The target was a four helix bundle protein from Streptococcus.

Target sequence: MKFHTHTDFDKSHLTFYDCQIIHEQILDSSNKLDNEFQEYWKELLTSCIEYTEARAKWLLLSREEKMNFDSTRTTIHNKVIHNLKLIRALALENNKDCSWYEKFQEDRKRIGDFANYLVYSYAINAR

Starting minibinder sequence: MKRAKELLEELKKKYDTFNPPQRKAYKLMKEEYQSLERDPNPDPGDIEFVADFLEYMVKFVNAQ

All structures and binding outcomes here were computed, and none was measured.

## Round 1: Q22F

With Q22F, the modelled complex seemed more loosely bound. The binder's Gln22 had hydrogen-bonded to the backbone of target Ile124, which a phenylalanine side chain cannot do. The variant could not be placed reliably, leaving the cause uncertain. The starting design remained the template, the best design so far.

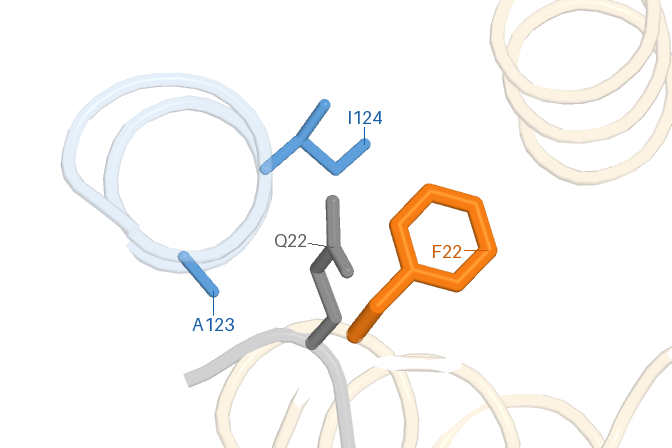
Q22F near target Ala123 and Ile124, with the old side chain gray, the new one orange and target residues blue. In every panel, a dashed line is a polar contact in that particular model; the text follows the consensus of the predictions, so the two can differ.

## Round 2: L28M+D46Y

The L28M+D46Y variant was predicted to bind worse. In the template, Leu28 lay against target Tyr120, and Asp46 formed a salt bridge with target Lys109. Tyrosine removed that charge, but without a dependable structure neither change could be singled out.

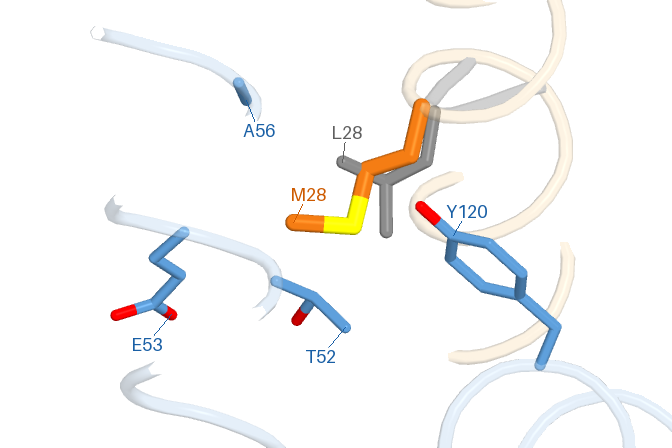
L28M with target Thr52, Glu53, Ala56 and Tyr120.

## Round 3: Q22L

Computationally, the binder carrying Q22L bound comparably to the template, which was kept. Leucine gave up the hydrogen bond to target Ile124 and only grazed that residue. The bond therefore looked dispensable, suggesting that phenylalanine's problem had been its bulky ring.

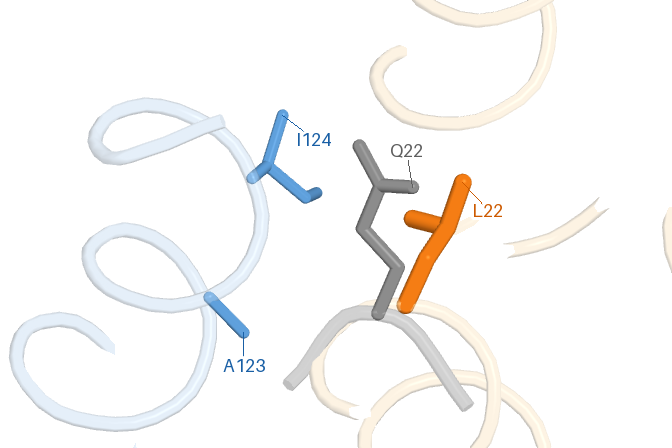
Q22L beside target Ala123 and Ile124.

## Round 4: M29L

When M29L was introduced, the predicted verdict was improvement. Both side chains rested against target Tyr120 from the binder's second helix, but new contacts appeared elsewhere, including binder Phe49 with target Cys19. The less flexible leucine may have seated the helix better. This variant became the template.

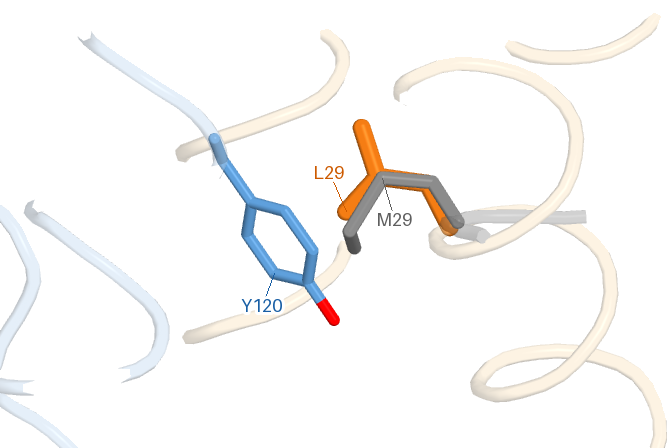
M29L next to target Tyr120.

## Round 5: S35I

With S35I in place, the target was expected to be held more weakly. Isoleucine met target Leu59 as serine had, but binder Arg38 lost its hydrogen bond to that residue's backbone. A side chain branching so close to the helix may have disturbed the local fit.

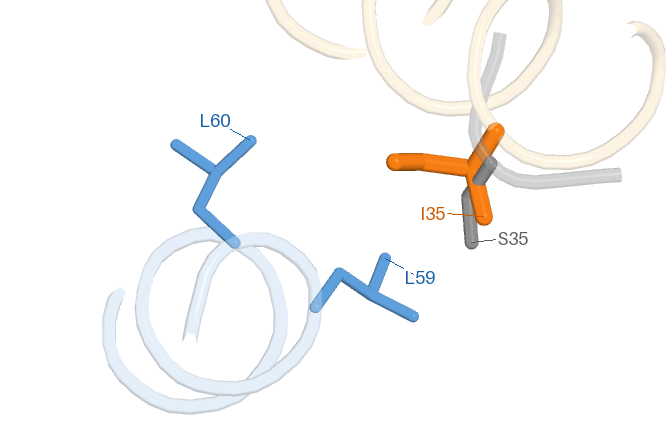
S35I alongside target Leu59 and Leu60.

## Round 6: E32K+S35L

For E32K+S35L, the model expected binding to hold. Lys32 gave up glutamate's salt bridge to target Arg55, and Leu35 only brushed target Leu60, whereas serine had met target Leu59. Gains elsewhere, such as binder Phe49 reaching target Tyr120, may have compensated. The template stayed.

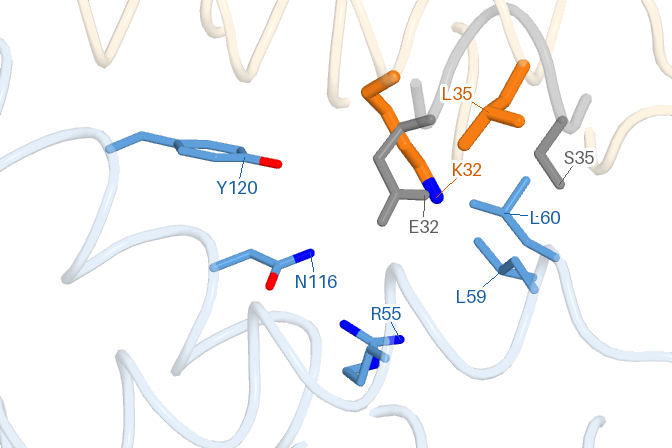
E32K+S35L with target Arg55, Leu59, Leu60 and Tyr120.

## Round 7: P21K+E32L

With P21K+E32L, the computed complex seemed far more loosely bound. The template's Pro21 had nestled against target Ala123 and Ala126, while its Glu32 paired with target Arg55. A long, charged lysine may suit those alanines poorly, but no trustworthy structure emerged, and neither change was isolated.

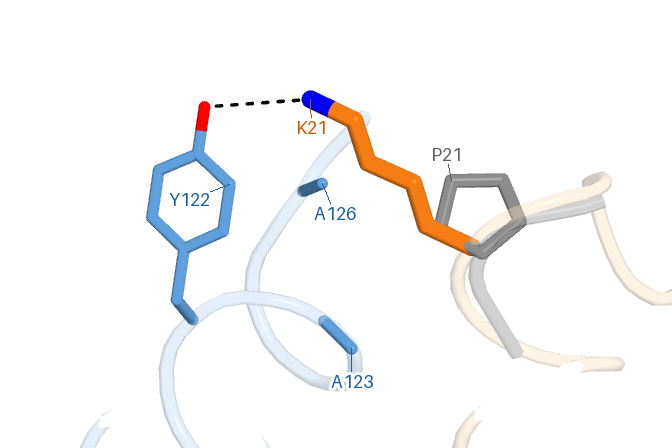
P21K near target Tyr122, Ala123 and Ala126.

## Round 8: F49I+F53M

The F49I+F53M variant bound worse in the prediction. On the binder's third helix, Phe49 had touched target Thr15, Cys19 and Asp113; isoleucine kept Thr15 and added His13. Met53 retained target Phe16 and Tyr120 but lost Tyr117, Ser121 and Ile124. Either change could have been responsible.

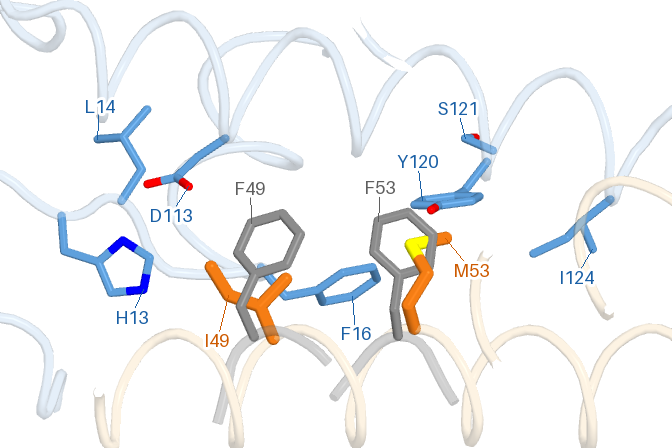
F49I+F53M among target His13, Phe16, Asp113, Tyr120 and Ile124.

## Round 9: F53A

Computationally, the binder carrying F53A bound far more favorably than the template, and replaced it. Alanine kept only target Phe16 and Tyr120 from the ring's partners, yet binder Phe49 now reached target Tyr120, and binder Asp52 met target Tyr17. The ring may have crowded the interface, with a small side chain letting its neighbours settle closer.

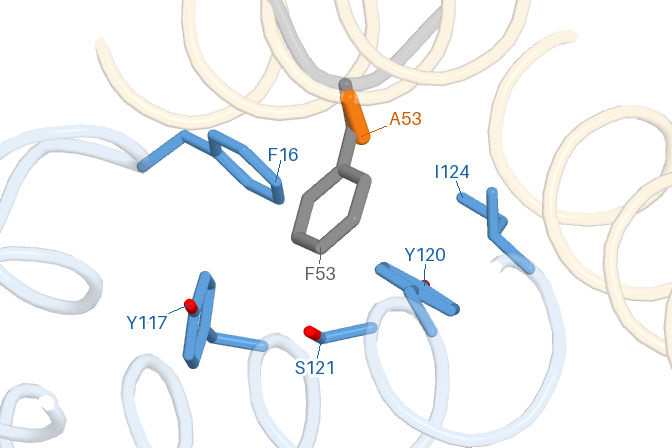
F53A with target Phe16, Tyr117, Tyr120, Ser121 and Ile124.

## Round 10: N19V

When N19V was introduced, the computed verdict was no change. In a binder loop, Asn19 had hydrogen-bonded to the backbone of target Ala126; valine instead leaned on target Ala126 and Arg127. The trade appeared even, and the template was retained.

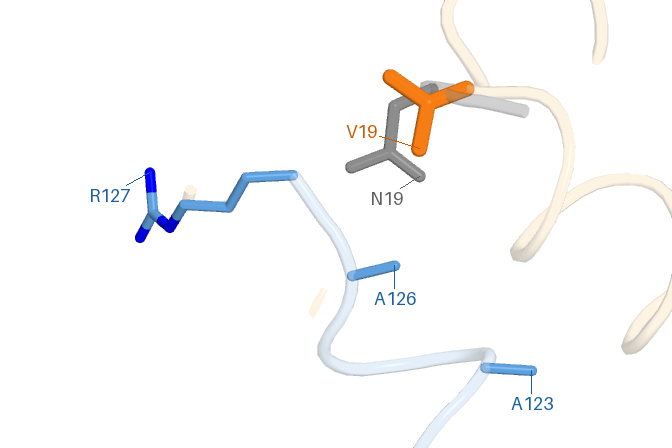
N19V beside target Ala123, Ala126 and Arg127.

## Round 11: E32P

With E32P in place, the target was predicted to be held about equally tightly. Proline lost the salt bridge to target Arg55 and scarcely reached target Tyr120. It often bends helices, and contacts shifted along this one: binder Ala25 gained target Ile124, while binder Pro21 lost target Ala123. The change was not kept.

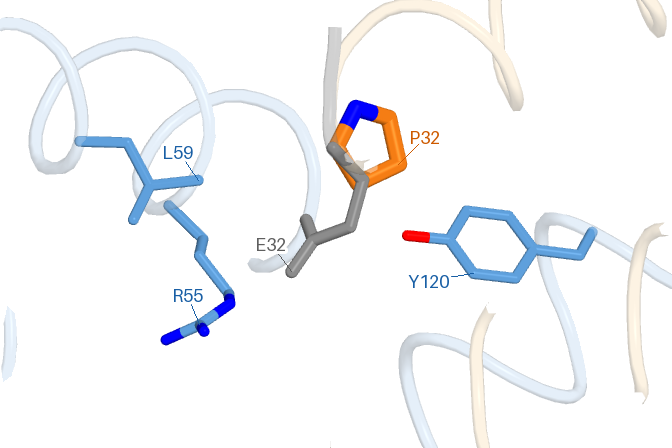
E32P with target Arg55, Leu59 and Tyr120.

## Round 12: L29W

For L29W, the model expected binding to fall sharply. Tryptophan contacted target Tyr120 as leucine had, but binder Phe49 lost target Tyr117 and Tyr120. The large ring plausibly wedged the surfaces apart.

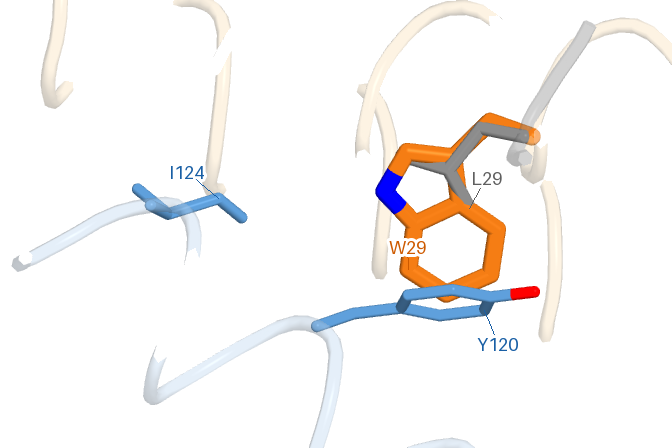
L29W near target Tyr120 and Ile124.

## Round 13: Q22W+E55I

With Q22W+E55I, the modelled complex seemed much more loosely bound. Trp22 hydrogen-bonded to the target backbone at Ala123 instead of Ile124, and Ile55 lost glutamate's faint contact with target Tyr17. Binder Tyr56 also lost its hydrogen bond to target Asn125. Trouble from aromatic bulk would agree with Q22F, although these two changes were not separated.

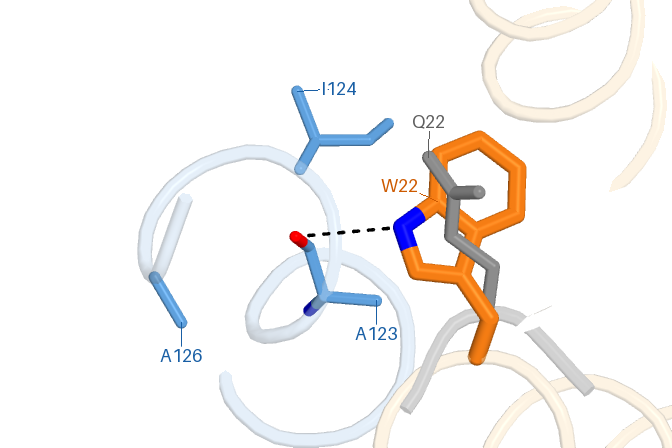
Q22W alongside target Ala123, Ile124 and Ala126.

## Round 14: L29R

The L29R variant was predicted to bind far worse. Arginine kept the contact with target Tyr120 and added a hydrogen bond to target Asn116, but binder Phe49 lost target Cys19 and Tyr120. As with tryptophan, a larger side chain seemed to disrupt nearby packing, and burying a charge may have added to the cost.

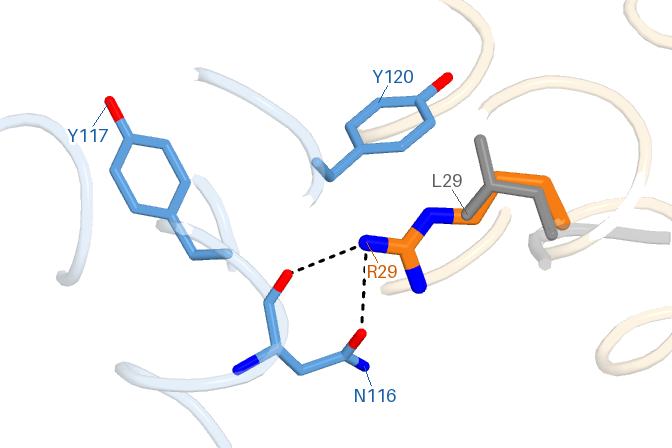
L29R with target Asn116, Tyr117 and Tyr120.

## Round 15: D52G+M57I

Computationally, the binder carrying D52G+M57I bound far less favorably than the template. Its Asp52 had lain against target Phe16 and Tyr17, whereas glycine hardly reached Phe16. Ile57 kept methionine's contact with target Ile124. Glycine may have left a gap and loosened the helix, though isoleucine could also have contributed.

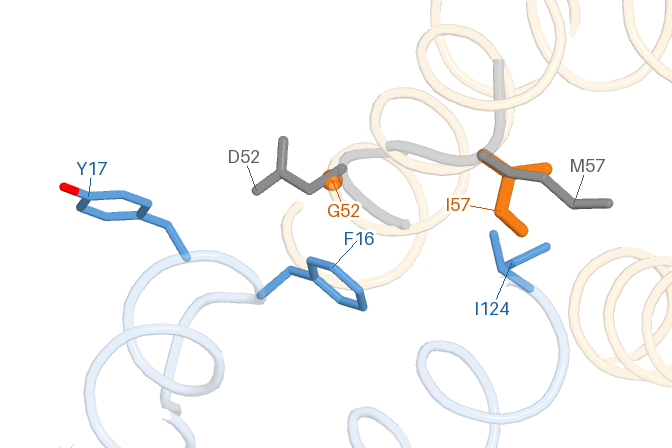
D52G+M57I near target Phe16, Tyr17 and Ile124.

## Round 16: E31V+F60V

When E31V+F60V was introduced, the predicted verdict was improvement. Binder Glu31 had only skimmed target Ala56, whereas valine fitted against target Ala56, Leu59 and Leu60. Val60 kept phenylalanine's contact with target Ile124 but lost Asn125. Covering the nonpolar patch was a plausible explanation, although neither change was tested alone. Both entered the template.

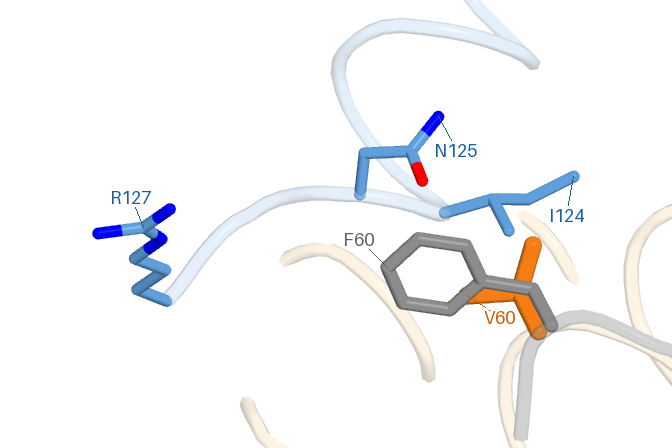
F60V beside target Ile124, Asn125 and Arg127.

## Round 17: E55L

With E55L in place, the target was expected to be held about as tightly as before. Both glutamate and leucine made only glancing contact with target Tyr17, suggesting that this position lay too near the edge to add much. The template stayed.

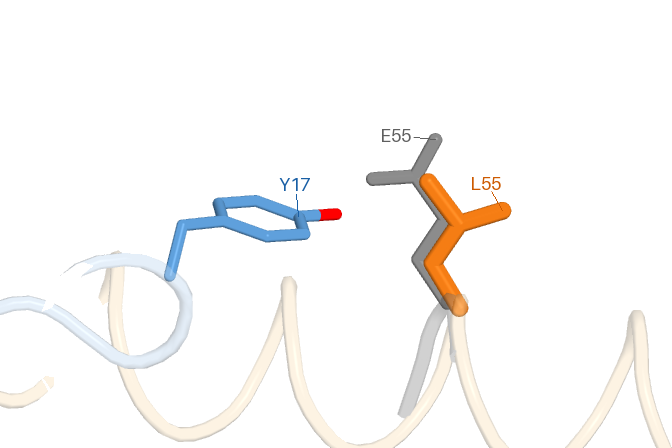
E55L next to target Tyr17.

## What the predictions favored

The best design carried M29L+E31V+F53A+F60V and was predicted to bind far better than the start, with a confidently modelled interface.

Final sequence: MKRAKELLEELKKKYDTFNPPQRKAYKLLKVEYQSLERDPNPDPGDIEFVADALEYMVKVVNAQ

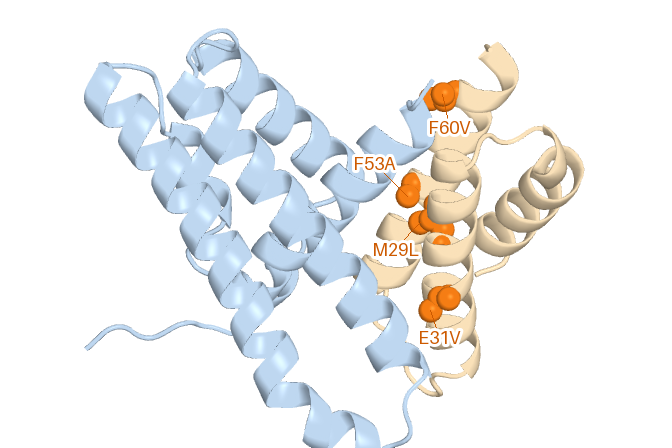
The final complex, with the target pale blue, the binder pale orange and side chains that differ from the start as orange spheres.

The predictions favored close, uncrowded packing around target Phe16, Tyr120 and Ile124. The clearest preferences were alanine at binder position 53 and leucine at 29, both against target Tyr120. Around them, binder Leu28, Phe49, Asp52, Tyr56 and Met57 completed the central surface, with Phe49 reaching most widely. Valines at binder positions 31 and 60 were favored as a pair, the first covering target Ala56, Leu59 and Leu60, the second meeting target Ile124.

Polar contacts from binder Asn19, Gln22 and Glu32 could each be given up at little predicted cost. The predictions disfavored tryptophan or arginine at binder position 29, phenylalanine at 22 and isoleucine at 35. Paired changes that replaced binder Pro21, Leu28, Asp46, Phe49, Asp52 or Met57, or put tryptophan at 22, also fared worse, so keeping the original residues there was the cautious choice.